# Design review: a minibinder for a bacterial Polymerase beta nucleotidyltransferase domain

The target is a Polymerase beta nucleotidyltransferase domain-containing protein from Bacteria candidate phyla, and the sequence shown may be one domain of it. Enzymes of this family typically use acidic residues to hold the metal ions needed for nucleotide transfer. The binder is a 92-residue minibinder. Complex structures and outcomes alike were computed, not measured, so whether any design really binds is unknown.

Target sequence: MAKMPQRSNVRKISLFGSRLHGDFSDTSDIDLLLELAEPVGYFELVRMQDYFEESLGEKVDLVEPEALSKYFRSQVLAEAEPIYEG

Starting binder sequence: SRAAIAAWAEAQGFRSIDEAKAKLKEFMRGQGWRALSAESPQGPTDPNIWSVKVRFRSVRRPNVILTVQLVLERRGGVWHPIELLPRPRVRN

Structure prediction before any mutation:
Amino acid sequence: MAKMPQRSNVRKISLFGSRLHGDFSDTSDIDLLLELAEPVGYFELVRMQDYFEESLGEKVDLVEPEALSKYFRSQVLAEAEPIYEG
Amino acid sequence: SRAAIAAWAEAQGFRSIDEAKAKLKEFMRGQGWRALSAESPQGPTDPNIWSVKVRFRSVRRPNVILTVQLVLERRGGVWHPIELLPRPRVRN
Repeated sequence: MAKMPQRSNVRKISLFGSRLHGDFSDTSDIDLLLELAEPVGYFELVRMQDYFEESLGEKVDLVEPEALSKYFRSQVLAEAEPIYEG
Repeated sequence: SRAAIAAWAEAQGFRSIDEAKAKLKEFMRGQGWRALSAESPQGPTDPNIWSVKVRFRSVRRPNVILTVQLVLERRGGVWHPIELLPRPRVRN
């Protein structure tokens, strides 16, 4: 976390999706919910995602709350488990 | 482009989630993208809402990755796209 891009801008990172529930049946990405104090551009999001993929050794889908499907958002927010709080 | 994917998706109806996944991969291959991984998360509490999420690598620029999520609704035994993520947007 110390070298995470945009560290001072990150309010919370949470785990959600199949990896939260220990589901290993698919080759799933690690789904991370990213909550920022101020929005960032696409390239900065890509830099942050690359950081997590390098750090975790796994593929990562880094998603802001407003980019969640409107059909899945409330469930995702209810089930997400914080792994970092700034 | 995401606009091309959206236009394609609006015309689709699938008999199953597996067909939706296969057809998305087929369409994207024709657009110059190779699938790397796929998943089909179950819908929240509605068995008639489901999604397909696939990561793609650009054939022309192999360091470029695109993740496409297609949310589907079953109506009359047919799965119809109702949301495409990420959404198309205007560039600054």

The target site has two characters. One part is acidic, with D29, D31 and D61 close to the helix residues D50 and E53. The other is more aromatic, built around Y71 and F72, with S69 and K70 beside them and H21, Q75 and E79 nearby.

The starting binder met this surface mainly with its strands. Its K53 and R55 formed salt bridges with target acids, while I49, S51 and V71 packed against F72. Its E83 hydrogen-bonded to S69 and to the backbone of K70. Its E39, by contrast, sat near D29 and D31, like charge facing like.

## S51F + K53Y

This mutant was predicted to bind far more weakly than the starting design, which stayed the running best. Both edits fell on binder strand 2. S51 had packed on target F72, and K53 had bridged D31 and D61. The new model gave no reliable placement, so the replacement contacts cannot be read. Bulk at 51 and lost positive charge at 53 are both possible causes, and the pair does not separate them.

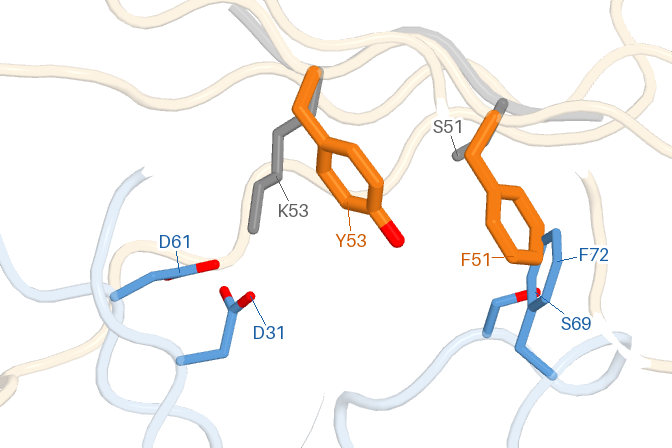
S51F and K53Y, with old side chains in gray, new ones in orange and target residues D31, D61, S69 and F72 in blue. Here and below, any dashes link polar atoms that lie close in one sampled model; the text follows the consensus of the predictions, so the two can differ.

## E39D + P41M + G43L

Predicted affinity was higher for this triple mutant, and it became the running best. On strand 1, D39 made only slight contact with target S18 and D23, where E39 had faced D29 and D31. M41 and, in the following loop, L43 both packed on F72, while P44 lost its own packing there. The added nonpolar surface probably suits this aromatic residue, though the three edits were not tested apart.

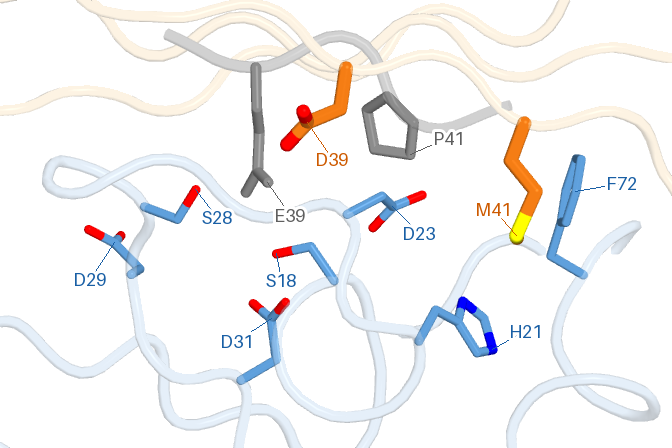
E39D and P41M near target residues S18, H21, D23, S28, D29, D31 and F72.

## I49E + K53Y

The mutant scored far below the running best and was dropped. On strand 2, I49 had packed on target Y71 and F72, and K53 had bridged D31. No trustworthy pose emerged for the pair. A charged glutamate is a poor replacement for a nonpolar side chain against two aromatics, which may have contributed, but K53Y was present too.

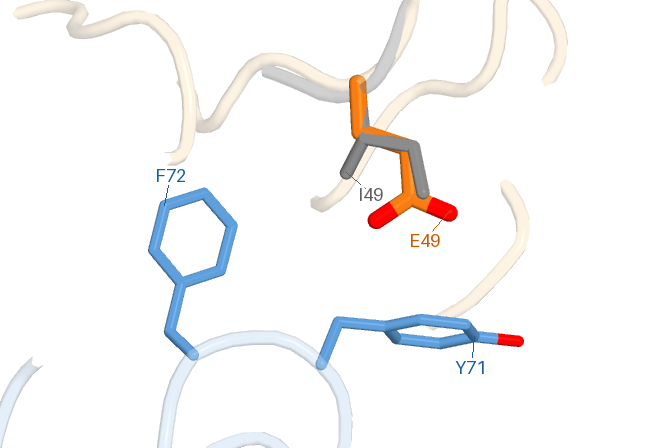
I49E beside target residues Y71 and F72, drawn on the earlier pose.

## M41R + V71I

These edits were predicted to strengthen binding, and both were carried forward. R41 on strand 1 exchanged M41's packing on F72 for a hydrogen bond and packing with target H21, plus a salt bridge to E79. On strand 3, I71 kept V71's contacts with Y71 and F72 and added S69. The whole pose also shifted: binder R87 now bridged D61, while I49 lost its packing on F72. Opposite charge near E79 is a plausible benefit, but the gain belongs to the pair.

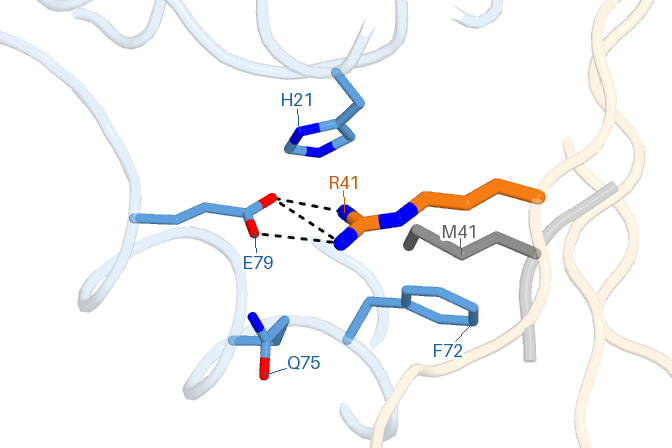
M41R near target residues H21, F72, Q75 and E79.

## S51I

This single edit was predicted to destabilize the complex severely, so S51 was kept. The strand 2 serine had packed on target F72; with isoleucine, the model no longer settled on a dependable arrangement. Since the larger F51 had also appeared in a failing mutant, limited room for bulk here is a reasonable inference, not something the contacts demonstrate.

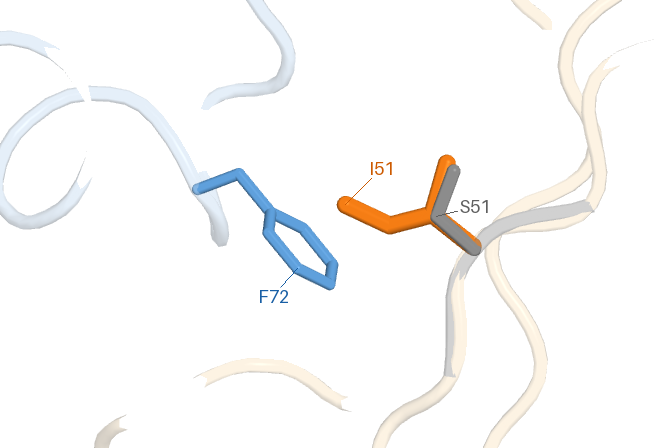
S51I beside target residue F72, drawn on the earlier pose.

## E83M + N92K

Predicted affinity was much lower, and neither edit was retained. E83 on strand 4 had hydrogen-bonded to target S69 and to the backbone of K70, while packing on S69 and Y71. N92, in the terminal loop, had made only slight contact with D50. The complex could not be placed with confidence. Methionine cannot replace glutamate's charge or hydrogen bonds, but this pair alone could not assign the loss.

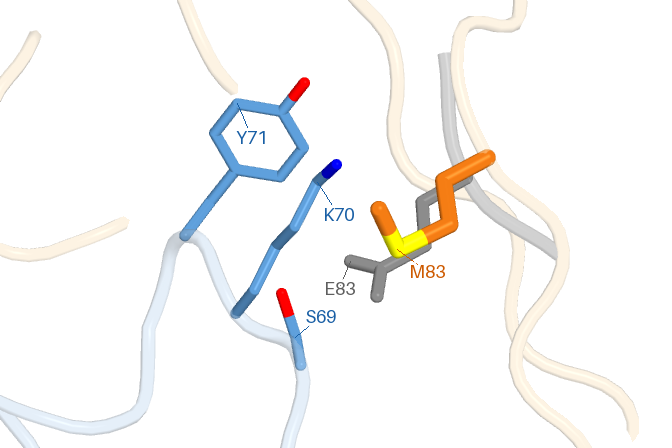
E83M near target residues S69, K70 and Y71, drawn on the earlier pose.

## D39K + I82Y + P88L

The triple mutant was predicted to bind more weakly and was set aside. K39 gained a salt bridge to target D31, and Y82 still packed on Y71, as I82 had. On strand 4, L88 made a backbone hydrogen bond to Y42. Elsewhere, binder R41 lost both its hydrogen bond and its packing with H21. That loss may have outweighed the new bridge, but the edits cannot be ranked individually.

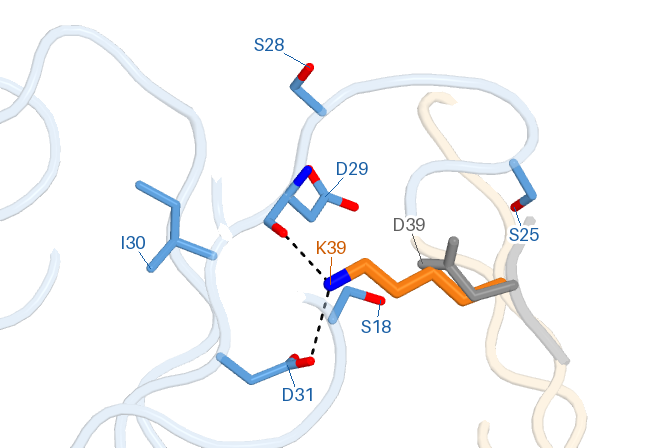
D39K near target residues S18, S25, S28, D29, I30 and D31.

## P44E + R91Q

This mutant scored far below the running best, which remained in place. P44, in the loop after strand 1, had packed on target Q75. R91, in the terminal loop, had bridged target E53 while lying near the like-charged K59. No confident complex was recovered. Glutamate brought negative charge toward a region containing E79, and glutamine removed a positive charge near E53; either could have hurt.

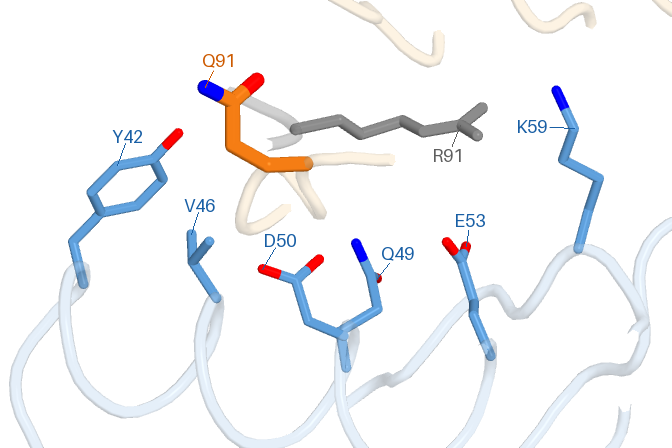
R91Q near target residues Y42, V46, Q49, D50, E53 and K59, drawn on the earlier pose.

## K53E

Predicted affinity was essentially unchanged, and the running best kept its lysine. On strand 2, K53 had bridged target D31 and D61. E53 of the binder lost both bridges and sat near D61 with like charge. The contacts alone would suggest a penalty, and they do not explain why none appeared.

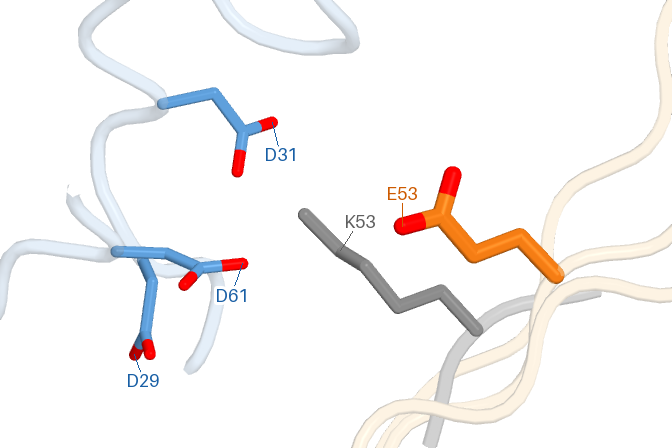
K53E near target residues D29, D31 and D61.

## R89K

The edit was predicted to weaken binding, so R89 stayed. This strand 4 arginine had hydrogen-bonded to target Q49 and to the backbone of V60, packed on Q49, and bridged E53 and D61. K89 kept only the D61 bridge, and neighboring V90 lost its backbone hydrogen bond to Y42. Positive charge alone was probably not enough: arginine's larger polar group can serve several partners at once.

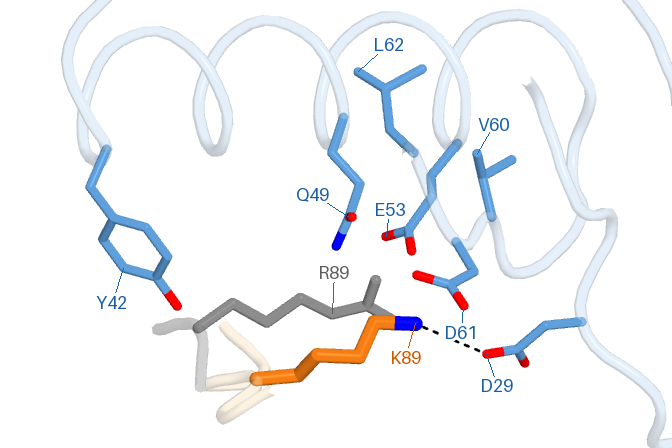
R89K near target residues D29, Y42, Q49, E53, V60, D61 and L62.

## D39E

This mutant was predicted to bind more tightly and became the running best, restoring the glutamate of the starting design. D39 had made only slight contact with target S18 and S28. The longer E39 formed a hydrogen bond to S18, although it also lay near the like-charged D31. Its extra reach toward S18 likely mattered more than that repulsion.

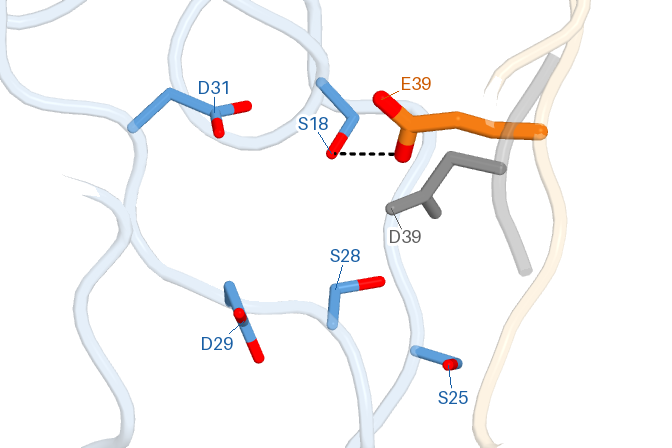
D39E near target residues S18, S25, S28, D29 and D31.

## I71L + V90I

Predicted affinity fell sharply, and both edits were discarded. On strand 3, I71 had packed on target S69, Y71 and F72. On strand 4, V90 had used its backbone to hydrogen-bond to Y42. The mutant model offered no dependable pose. Both replacements are nonpolar and similar in size to the originals, so the known contacts do not explain so large a drop.

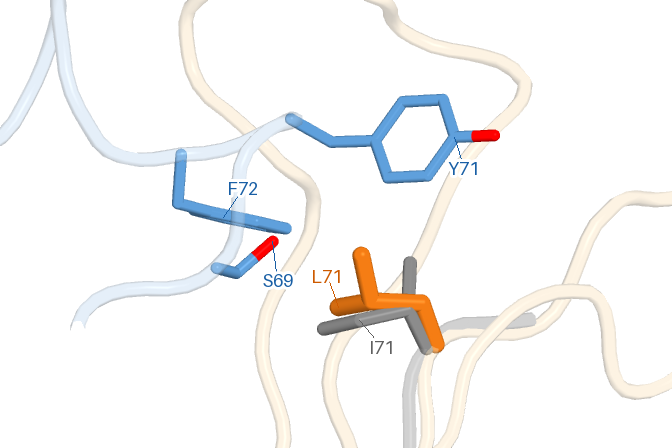
I71L near target residues S69, Y71 and F72, drawn on the earlier pose.

## E83M

Tested alone, this edit was again predicted to destabilize the complex severely, and E83 was retained. The binder glutamate's hydrogen bonds to target S69 and the backbone of K70 were the contacts at stake, along with packing on S69 and Y71. The new pose was unreliable. The result shows that E83M was sufficient for a large predicted loss without N92K, probably because methionine lacks the needed polarity.

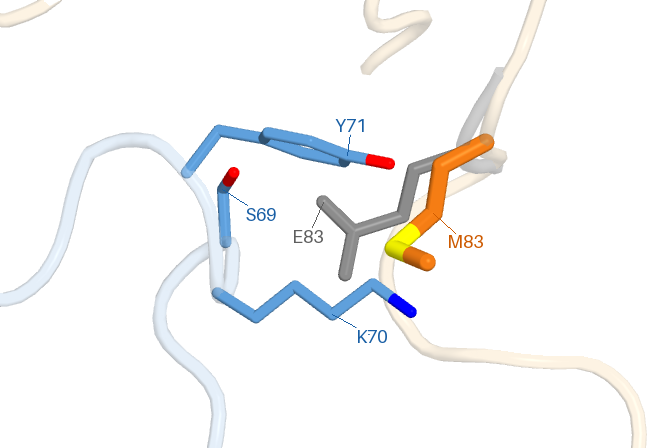
E83M as a single edit near target residues S69, K70 and Y71, drawn on the earlier pose.

## R55K + R87T

The double mutant was predicted to weaken binding and was not kept. On strand 2, R55 had bridged target D29, D31 and D61; K55 held only D29. On strand 4, R87 had bridged D61, whereas T87 made no lasting contact. Binder K53 also lost its bridge to D31. Reduced charge pairing with the acidic patch is the likely reason, shared between the two edits.

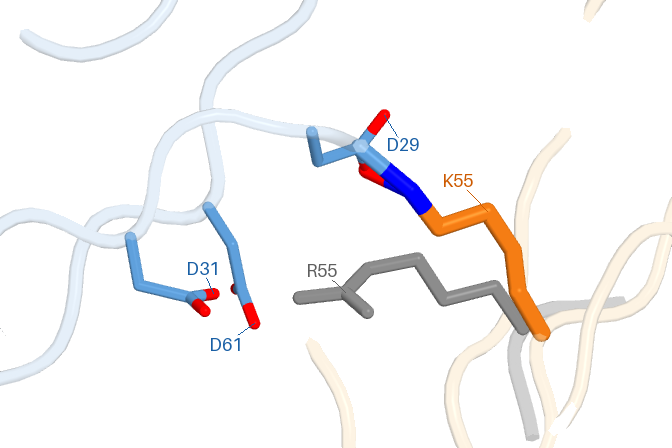
R55K near target residues D29, D31 and D61.

## R41Y

Scoring below the running best, this mutant was rejected. On strand 1, Y41 still packed on target H21 and F72 and made a hydrogen bond to E79. It lost R41's salt bridge to E79 and hydrogen bond to H21. The aromatic ring kept the packing, but the missing positive charge probably cost more.

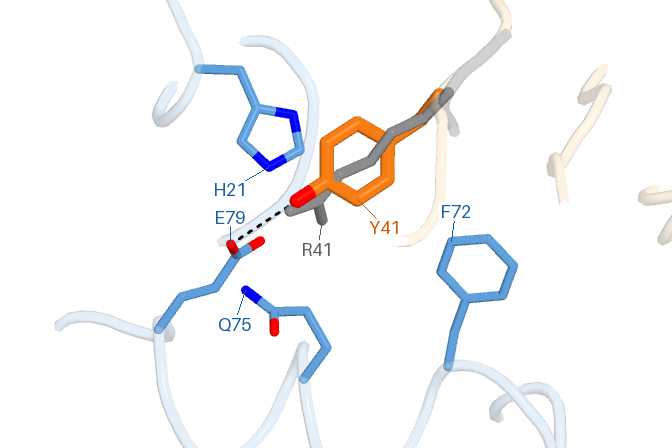
R41Y near target residues H21, F72, Q75 and E79.

## E39F + P44D

Binding was predicted to be far weaker, and the running best was unchanged. E39 had hydrogen-bonded to target S18, and P44 had packed on Q75. The mutant could not be placed reliably. Phenylalanine cannot replace the S18 hydrogen bond, and aspartate added negative charge in the neighborhood of E79, but the contributions remain unresolved.

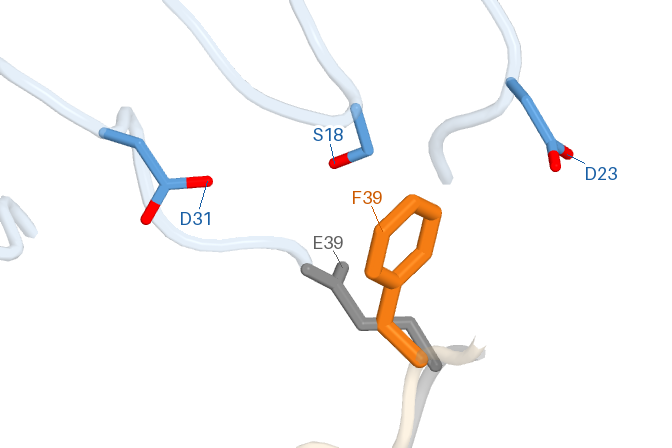
E39F near target residues S18, D23 and D31, drawn on the earlier pose.

## E83Y

The predicted loss of affinity was large, and E83 remained. This strand 4 glutamate had hydrogen-bonded to target S69 and the backbone of K70 while packing on S69 and Y71. Tyrosine gave no confident pose. It is polar and aromatic but lacks glutamate's negative charge, as methionine does, which may be why neither served here.

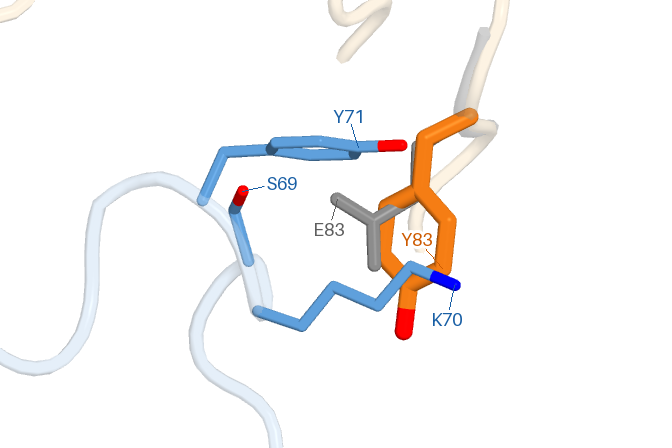
E83Y near target residues S69, K70 and Y71, drawn on the earlier pose.

## R41L

This edit was predicted to destabilize the complex strongly, and R41 was kept. L41 preserved the packing on target H21 and F72 but lost the hydrogen bond to H21 and the salt bridge to E79. Binder R87 gained packing on V63. Nonpolar contact alone evidently did not compensate in the model, probably because leucine offers neither charge nor hydrogen bonding.

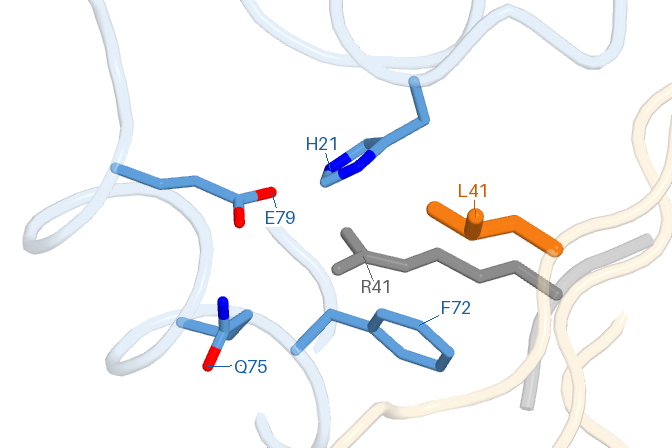
R41L near target residues H21, F72, Q75 and E79.

## P44K + P88E

The pair was predicted to strengthen binding and became the running best. In the loop after strand 1, K44 kept P44's packing on target Q75, added a backbone hydrogen bond to it, and bridged E79. On strand 4, E88 made only slight contact with Y42, much as P88 had. L43 gained packing on Q75, while R41 lost its packing on F72. Opposite charge at E79 is the likeliest source of the gain, though P88E was not tested separately.

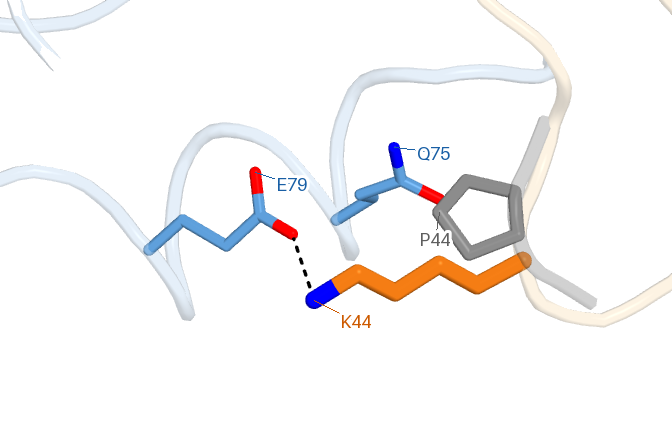
P44K near target residues Q75 and E79.

## The final design

The P44K + P88E mutant was the best design overall, with predicted affinity far above that of the starting binder. It carried P41R, G43L, P44K, V71I and P88E, and had E39 as at the start.

Final binder sequence: SRAAIAAWAEAQGFRSIDEAKAKLKEFMRGQGWRALSAESRQLKTDPNIWSVKVRFRSVRRPNVILTVQLILERRGGVWHPIELLPRERVRN

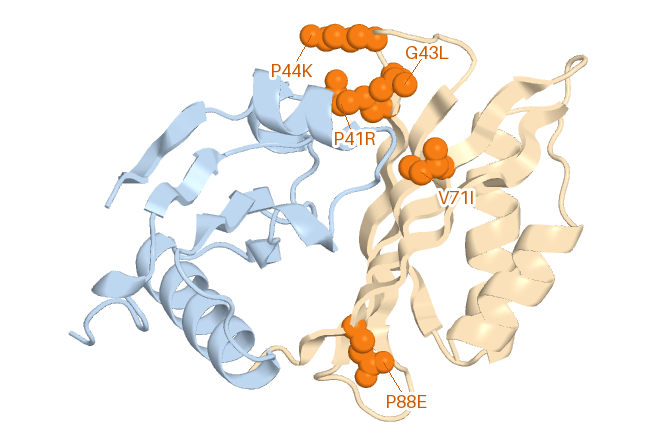
The whole final complex, with the target in pale blue, the binder in pale orange and side chains that differ from the start as orange spheres.

## What this target wants from a binder

The predictions favor a binder that matches the site's two characters. Against the acidic patch, they favor arginine at 89, where lysine alone was worse. Arginines at 55 and 87 also look useful, though they were weakened only together. Position 53 is less clear: K53E changed little, while K53Y appeared only in failing pairs.

Around S69, K70 and Y71, E83 is the clearest requirement, since both methionine and tyrosine alone brought large predicted losses. Near F72, the predictions favor small S51 over isoleucine, and nonpolar side chains at 43 and 71. Isoleucine at 71 came with a gain and leucine with a loss, each alongside another edit.

At the H21 and E79 edge, R41 outperformed tyrosine and leucine. In the final model it only packed on H21, while K44 bridged E79. Lysine at 44 is therefore attractive, and acids there are best avoided, although every edit at that position was paired. E39 is favored over aspartate for its reach to S18, despite the nearby acids.